# Reading a Minibinder Interface, One Trial at a Time

The surface in question is a mostly helical face of a MarR family transcriptional regulator from Microbacteriaceae. It offers small alanines and serines, one prominent glutamate, and several arginines, with a few residues from neighbouring strands and loops. MarR family proteins are bacterial regulators that bind DNA. The binder is a 93-residue helical minibinder.

Every structure and outcome here was computed, not measured; the effects are what a structure prediction model leads us to expect, and real binding may differ.

Target sequence: MPTDEVEEFAEQMAATLAAAGFPRMAARVMMALMTAESGRATAEELSRQLGASAAAISGATRYLQSMAIIRRLSIPGTRRHRYELPDHAWYDATSSQGQLYTHLIDLAERGLSAMRPDSKTAQRTAEMADYFRFMRERLPLLLEEWKATRG

Starting binder sequence: SEELEELIERAEEVKAFMEQAAKEFLNGEDDYDVFLDLAYFIIDVADEADDPEADALADELYEMTQEDEKGEEHLQALLDKAEEIIETLRRNQ

Co-folded model of the target and the binder:
Amino acid sequence: MPTDEVEEFAEQMAATLAAAGFPRMAARVMMALMTAESGRATAEELSRQLGASAAAISGATRYLQSMAIIRRLSIPGTRRHRYELPDHAWYDATSSQGQLYTHLIDLAERGLSAMRPDSKTAQRTAEMADYFRFMRERLPLLLEEWKATRG
Amino acid sequence: SEELEELIERAEEVKAFMEQAAKEFLNGEDDYDVFLDLAYFIIDVADEADDPEADALADELYEMTQEDEKGEEHLQALLDKAEEIIETLRRNQ
Repeated sequence: MPTDEVEEFAEQMAATLAAAGFPRMAARVMMALMTAESGRATAEELSRQLGASAAAISGATRYLQSMAIIRRLSIPGTRRHRYELPDHAWYDATSSQGQLYTHLIDLAERGLSAMRPDSKTAQRTAEMADYFRFMRERLPLLLEEWKATRG
Repeated sequence: SEELEELIERAEEVKAFMEQAAKEFLNGEDDYDVFLDLAYFIIDVADEADDPEADALADELYEMTQEDEKGEEHLQALLDKAEEIIETLRRNQ
């Protein structure tokens, strides 16, 4: 259903994300959902549209779900599982980062106790922990600022 | 039709991946969800094929995926049901 121009946009966006380090098939799946009018597709539809194996689609959708970018719709009484890019995906992905940052900070702090305090390793680890604390504090605030612009 | 033949061929490929995914799960080398994703793909194929006999088998496959069981015999039963769907589609083609 997307036009050729919209499909080209999706491929260029996916290629750009991949060049920046985002897994390529995950970027392609995300853009396929972004450009679908309903924002939804089954794994078979994604496989057919993207010319990708079922295994590649499974890996991509599991990655995107782990990042809270998409979700699987498993409504009781139906056998179809659809993947959805929800309207609030960017908010949910940002919100899910807090627990990760907390865990990484805790690991870094425990790691520092095993390091020489004046070593380069300790300095890099401490700086990393400080950065994660800054991000954990600031990202939710930035999200609230963005939400305020949406009214 | 040519579209149905391609759909069946893709399902046959997925069935081979299901067999490998089952082995990897039982060996502790991969996640059960990989196997399930492939089973759901077979259900999607049956739905797209619009064959009432395959559709009934897909309902059975779906119910089997909802059981709280992950043993080797259960995985084999899921694989056999997937094969039955594919055979039915080829027979009715």

In the starting model, the binder's helix 2 supplied much of the contact. Its Phe41 lay against the target's Ala43, Glu44, Ser47 and Ala54, while its Asp37 met the target's Ser58, Arg62 and Arg72. Helix 1 contributed Arg10 and Val14, and helix 3 contributed Asp55, Asp59 and Tyr62, all three near the target's Arg79. Each trial below altered the best design so far, called the parent.

## 1. F41Y + D44E

For the F41Y + D44E variant, the predicted strength of binding shrank, so the parent stayed as it was. Both positions are on helix 2. Phe41 had packed against the target's Ala43, Glu44, Ser47 and Ala54, and Asp44 had hydrogen-bonded through its side chain to the backbone of the target's Glu44. The model could not place either new side chain with confidence. The tyrosine's added hydroxyl may have suited a greasy contact poorly, but the trial cannot separate the two changes.

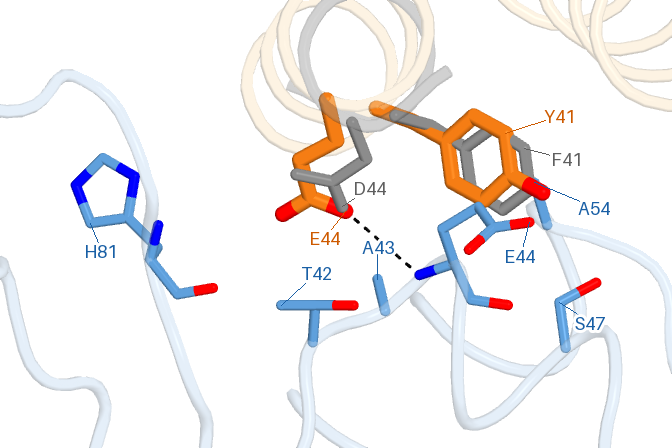
Close-up of F41Y and D44E, with the old side chains in gray, the new ones in orange and the target's residues in blue, including Ala43, Glu44, Ser47 and Ala54. The close-ups each come from a single predicted structure, whose polar contacts are dashed; the text follows the consensus of the predictions, so the two can differ.

## 2. F17E + E73A

When F17E + E73A was introduced into the parent, predicted binding to the target improved, and the variant became the new parent. Phe17, on helix 1, had made no steady contact. Glu17 formed a side-chain hydrogen bond to the backbone of the target's Ala55. Position 73, on helix 4, touched nothing before or after. Arg10 lost its salt bridge with the target's Glu44, so the gain came despite a loss nearby. A plausible reason is that an idle hydrophobic residue had given way to a polar one that could bond.

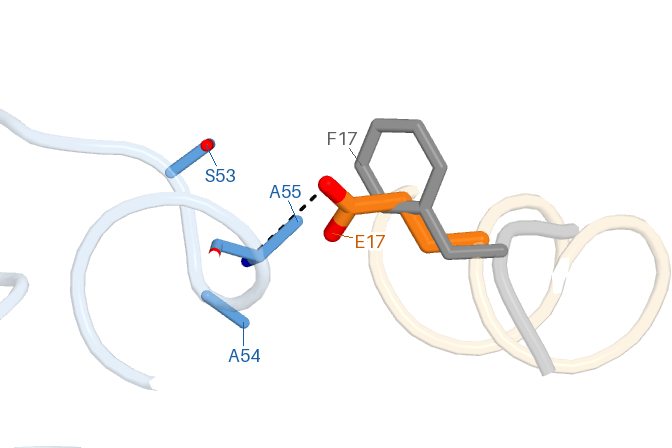
Close-up of F17E beside the target's Ser53, Ala54 and Ala55.

## 3. D31E + Y40W + V45L

The call for D31E + Y40W + V45L: predicted binding was up, and all three changes were carried forward. In the loop before helix 2, Asp31 had been idle, whereas Glu31 formed a salt bridge with the target's Arg62. On helix 2, Tyr40 had packed on the target's His81; Trp40 covered both His81 and Arg72. Leu45 packed on the target's Glu44, which Val45 had only grazed. Elsewhere, Glu17 gained a hydrogen bond to Ser53, while Asp55 lost its backbone hydrogen bond to Arg79. Larger side chains probably helped by reaching more of the target, though no single change can claim the credit.

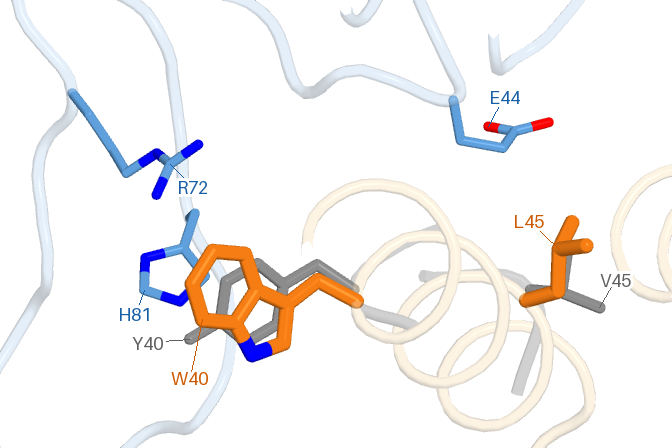
Close-up of Y40W and V45L with the target's Glu44, Arg72 and His81.

## 4. F41D + D44N

For the F41D + D44N variant, the predicted strength of binding shrank severely, and the parent was kept. Phe41 still covered the target's Ala43, Glu44, Ser47 and Ala54, and in this parent Asp44 formed a salt bridge with the target's Arg80. Neither replacement could be placed confidently. The likely problem is that aspartate put a charge where a hydrophobic ring had been, close to the target's own Glu44, while asparagine gave up the charge that had paired with Arg80.

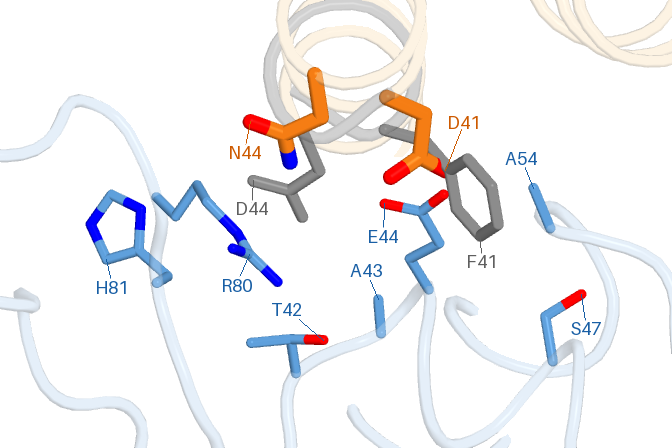
Close-up of F41D and D44N among target residues including Ala43, Glu44, Ser47, Ala54 and Arg80.

## 5. D37E + D59F

When D37E + D59F was introduced into the parent, predicted binding to the target was greatly weakened, and the parent stood. Asp37, on helix 2, had hydrogen-bonded to the target's Ser58 and formed a salt bridge with Arg72. Asp59, on helix 3, had formed a salt bridge with Arg79. The model gave no reliable placement for either new residue. Phenylalanine cannot replace a charge opposite an arginine, which may explain part of the drop. The share owed to the longer acid at 37 stayed unknown.

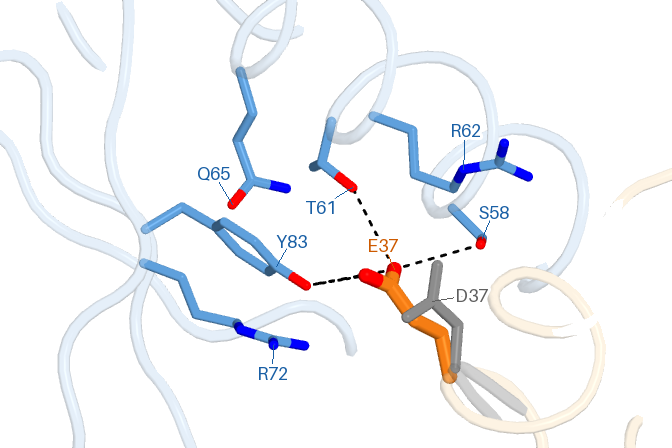
Close-up of D37E with target residues including Ser58, Arg62 and Arg72.

## 6. D44E + E48A

The call for D44E + E48A: predicted binding was up, and the pair entered the parent. Asp44 had been bridged to the target's Arg80. The binder's new Glu44 instead packed on the target's Glu44 and hydrogen-bonded to its backbone. Glu48, also on helix 2, had paired with the target's Arg48 but sat near the like-charged Glu44; Ala48 made no steady contact. Arg10 regained its salt bridge with the target's Glu44. Relief of the repulsion between two acids is a reasonable explanation. D44E had also been part of the losing first trial, so its effect seemed to depend on its company or on the parent.

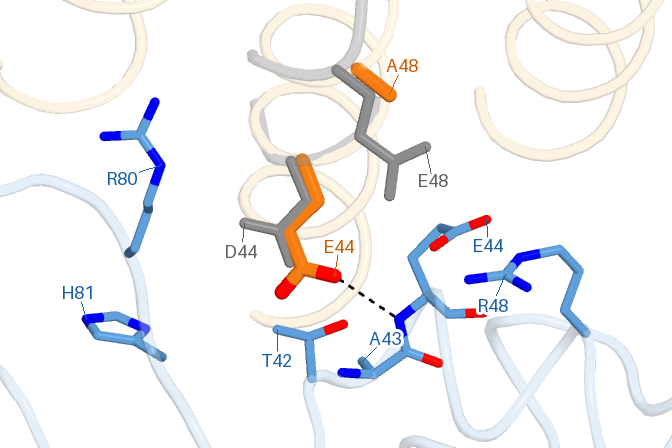
Close-up of D44E and E48A with target residues including Glu44, Arg48 and Arg80.

## 7. E17A + L38Q + I43A

For the E17A + L38Q + I43A variant, the predicted strength of binding shrank severely, so nothing was carried forward. Glu17 had hydrogen-bonded to the target's Ser53 and to the backbone of Ala55; Ala17 made no steady contact. Leu38, on helix 2, had packed on the target's Ala54 and Ala55, but Gln38 only skimmed them. Ala43 likewise kept just a trace of Ile43's packing on Arg79. Val14 also lost its contact with Ala54. The shared theme was lost contact, with smaller or more polar side chains a probable cause.

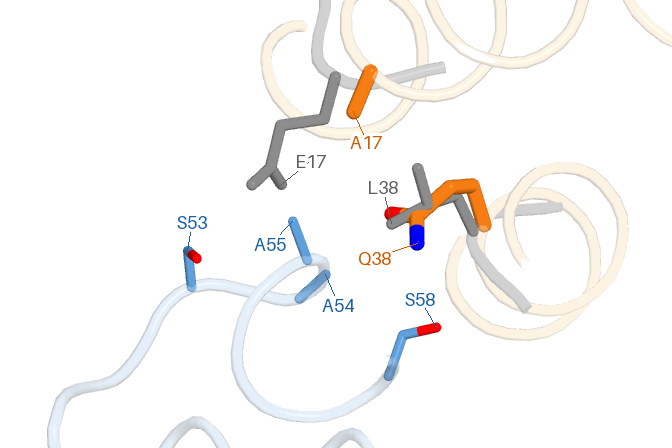
Close-up of E17A and L38Q with the target's Ser53, Ala54, Ala55 and Ser58.

## 8. D37L + D47Q + Y62F

When D37L + D47Q + Y62F was introduced into the parent, predicted binding to the target was greatly weakened, and the parent remained. Asp37 had bonded to the target's Ser58 and bridged to Arg72. Asp47, on helix 2, had bridged to Arg79 and Arg80, and Tyr62, on helix 3, had packed on Arg79. None of the three replacements could be positioned reliably. Two negative charges had been removed from a surface rich in arginine, which is the simplest likely reason.

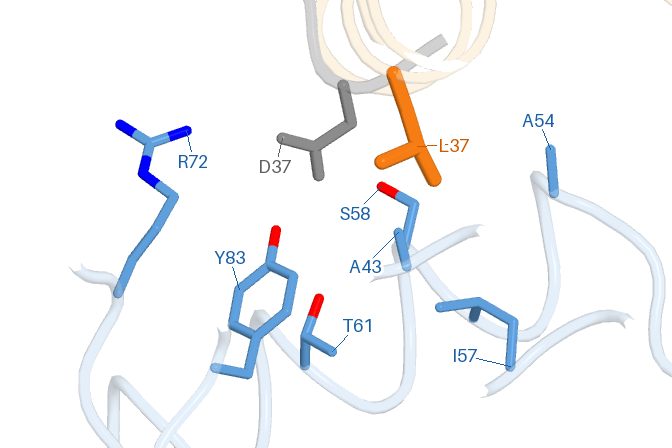
Close-up of D37L with target residues including Ser58 and Arg72.

## 9. V34A + A46V + H74A

The call for V34A + A46V + H74A: predicted binding was up, and the variant became the parent. The direct effects were small. On helix 2, position 34 brushed the target's Ser58 and Arg62 both before and after, while Val46 made a slight new contact with Arg79. Position 74, on helix 4, stayed away from the target. Yet Asp30 and Asp37 each gained a salt bridge with Arg62, and Glu31 now packed on it. Smaller Ala34 may have left the acids more room near Arg62, but the contacts do not settle which change mattered.

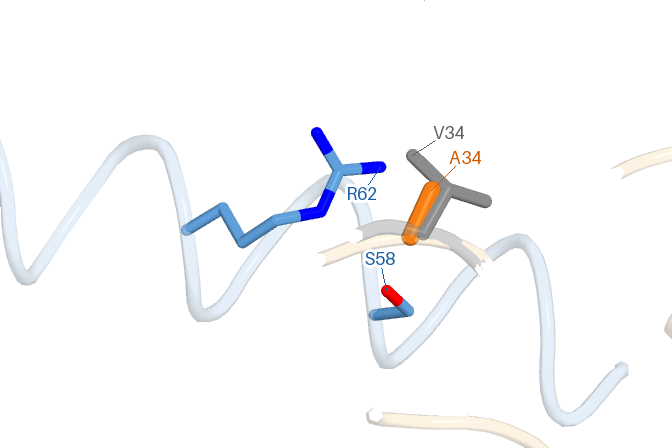
Close-up of V34A with the target's Ser58 and Arg62.

## 10. F41M + L45K + Y62D

For the F41M + L45K + Y62D variant, the predicted strength of binding shrank severely, and the parent was retained. Phe41 had filled its usual place against Ala43, Glu44, Ser47 and Ala54, while Leu45 had only grazed the target's Glu44. Tyr62 had packed on the target's Thr78 and Arg79 and hydrogen-bonded to the backbone of Thr78. The model settled on no dependable position for any of the new side chains. Two aromatic rings were lost at once, a likely cost, although Lys45 could also have contributed.

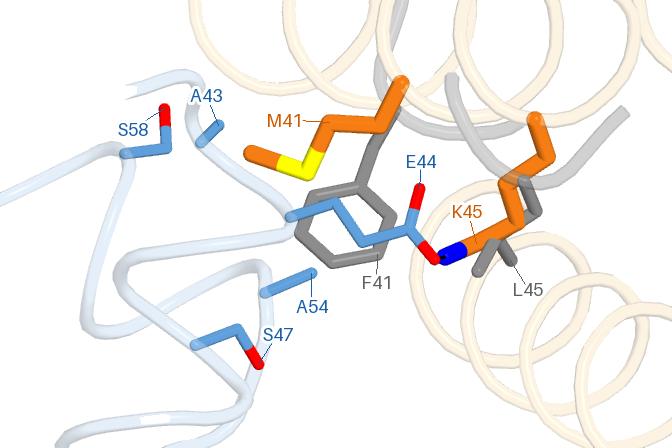
Close-up of F41M and L45K with target residues including Ala43, Glu44, Ser47 and Ala54.

## 11. V14T + D33M + L75M

When V14T + D33M + L75M was introduced into the parent, predicted binding to the target was left essentially unchanged, and the parent was kept. On helix 1, Thr14 packed on the target's Ala54 just as Val14 had. On helix 2, Asp33 had only skimmed Ser58 and Arg62, whereas Met33 packed on Arg62. Position 75, on helix 4, had no steady contact either way. Threonine and valine are similar in size, which probably explains the preserved contact at 14.

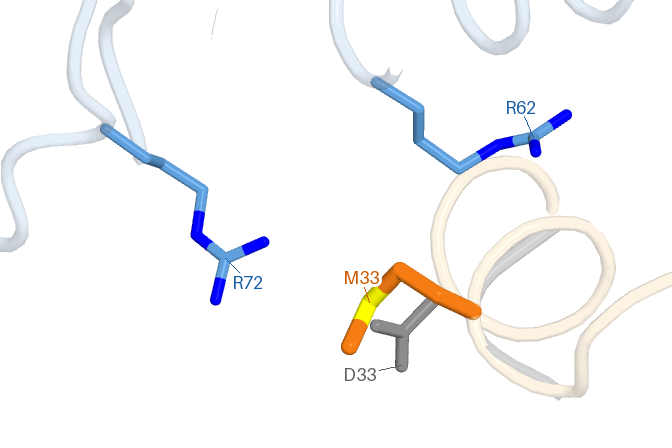
Close-up of D33M with the target's Arg62 and Arg72.

## 12. R10Y + I43M + V46E

The call for R10Y + I43M + V46E: predicted binding was down, and the parent did not change. Arg10 had formed a salt bridge with the target's Glu44 and a hydrogen bond to Ser47, despite lying near the like-charged Arg48. Tyr10 kept only the hydrogen bond. Met43 still packed on Arg79, and Glu46 gained a salt bridge with that same arginine. Asp30, however, lost its bridge to Arg62. Losing the positive charge opposite Glu44 may have outweighed the new bridge at 46.

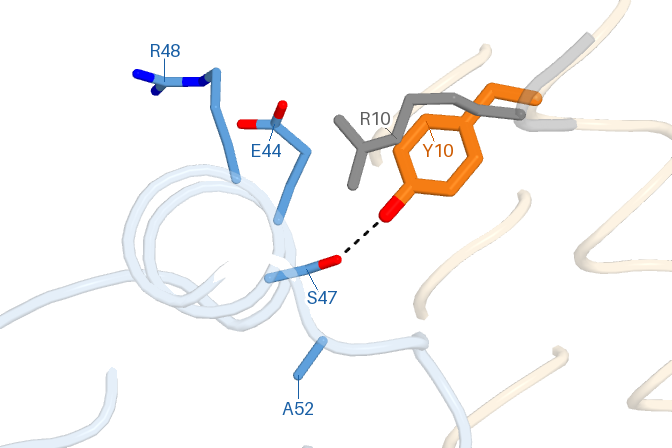
Close-up of R10Y with target residues including Glu44, Ser47 and Arg48.

## 13. E31D + D37E + W40E

For the E31D + D37E + W40E variant, the predicted strength of binding shrank, and the parent held. Glu31 had packed on and bridged to the target's Arg62; the shorter Asp31 did neither. Glu37 kept its hydrogen bond to Ser58 and its bridge to Arg62, but lost the one to Arg72. Glu40 took up a salt bridge with Arg72 in place of Trp40's packing on Arg72 and His81. Asp47 gained contact with Arg80, while Asp30 lost its bridge to Arg62. The new charge pair at 40 probably did not make up for the lost aromatic surface.

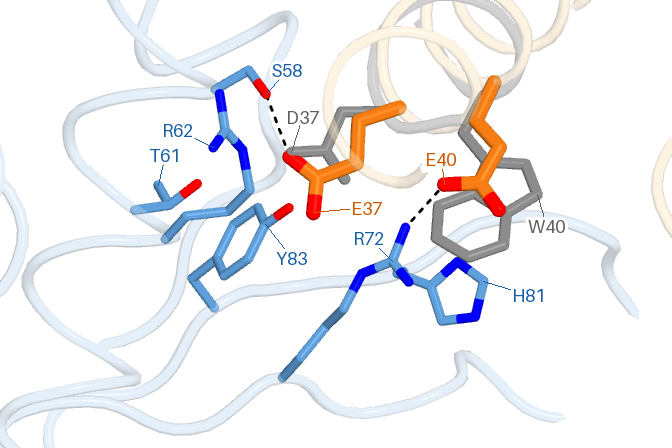
Close-up of D37E and W40E with target residues including Ser58, Arg62, Arg72 and His81.

## 14. L38M + A48K

When L38M + A48K was introduced into the parent, predicted binding to the target was left essentially unchanged, so the parent stayed. Met38 packed on the target's Ala54 and Ala55 as Leu38 had. Ala48 had been idle; Lys48 packed on and bridged to the target's Glu44, but also came near the like-charged Arg48. The binder's Glu44 gained contact with Thr42, though it now lay close to the target's Glu44. Attraction and repulsion may simply have offset each other.

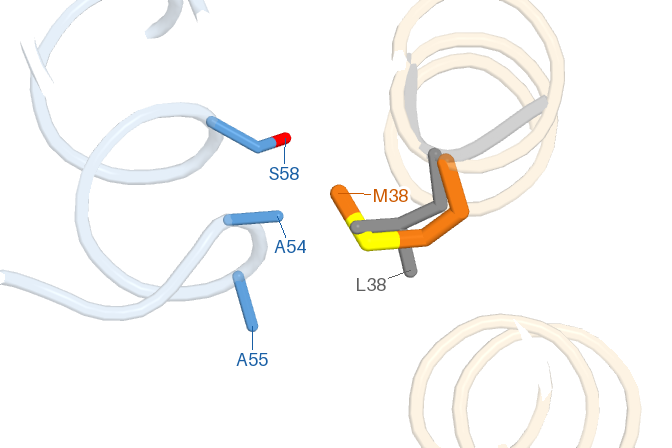
Close-up of L38M with the target's Ala54, Ala55 and Ser58.

## 15. L38F + F41Y

The call for L38F + F41Y: predicted binding was sharply down, and the parent was left intact. Phe38 kept the contacts with Ala54 and Ala55 and added Ser58. Tyr41 gained a hydrogen bond to the target's Glu44 but lost its packing on Ser47. Around them, Val14 lost its contact with Ala54, and Glu17 lost its hydrogen bond to Ser53. The bulkier ring at 38 may have disturbed these neighbours. New contacts at the changed positions did not rescue the variant.

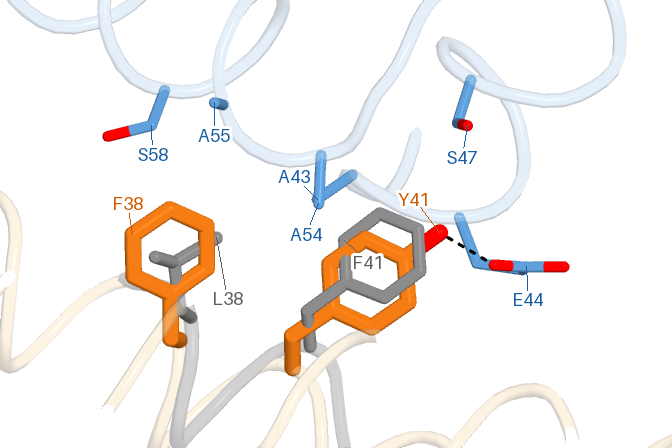
Close-up of L38F and F41Y with target residues including Ala43, Glu44, Ser47, Ala54 and Ala55.

## The design that resulted

The best design overall was the parent established by V34A + A46V + H74A, which also carried the changes from the second, third and sixth trials. Its predicted binding was far stronger than that of the starting design, and its interface was modelled with confidence.

Final binder sequence: SEELEELIERAEEVKAEMEQAAKEFLNGEDEYDAFLDLAWFIIELVDAADDPEADALADELYEMTQEDEKGEAALQALLDKAEEIIETLRRNQ

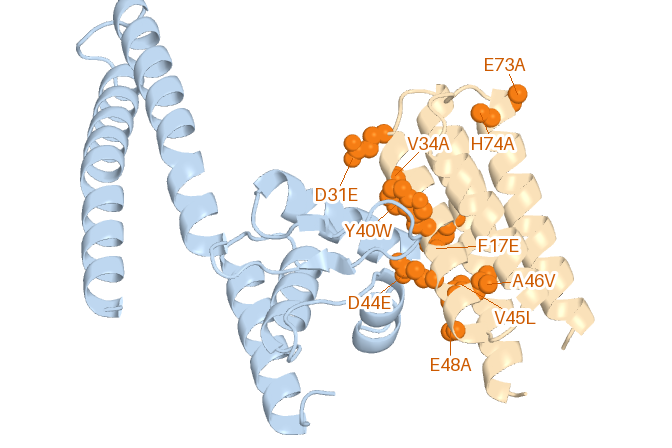
The whole final complex, with the target in pale blue, the binder in pale orange and the side chains that differ from the start shown as orange spheres.

## What this target wants from a binder

The predictions favor a hydrophobic core on helix 2. Position 41 appears to want phenylalanine: tyrosine, aspartate and methionine all appeared in weaker-ranked variants, though always alongside other changes. Position 38 suits a flexible hydrophobic residue, with leucine and methionine looking interchangeable; glutamine and phenylalanine both appeared in steep predicted losses. Tryptophan at 40 is favored for covering the target's Arg72 and His81, and isoleucine at 43 for packing on Arg79.

Around that core, the target's arginines call for acids. Aspartate at 37 serves Ser58, Arg62 and Arg72, and neither glutamate nor leucine appeared there in a successful combination. Glutamate at 31 reaches Arg62, while aspartates at 47, 55 and 59 face Arg79. Tyrosine at 62 supports the same area.

The target's Glu44 needs the opposite treatment. Arginine at 10 pairs with it, and position 48 is better left without a negative charge: alanine was part of a gain, and lysine changed little. On helix 1, glutamate at 17 bonds near Ser53 and Ala55, while valine or threonine serves at 14.

What to avoid is polar or charged replacement of the hydrophobic core, loss of the acids facing the arginines, and the assumption that one new bond pays for lost packing. Most changes were tested in groups, so these remain predicted preferences, not proven rules for single residues.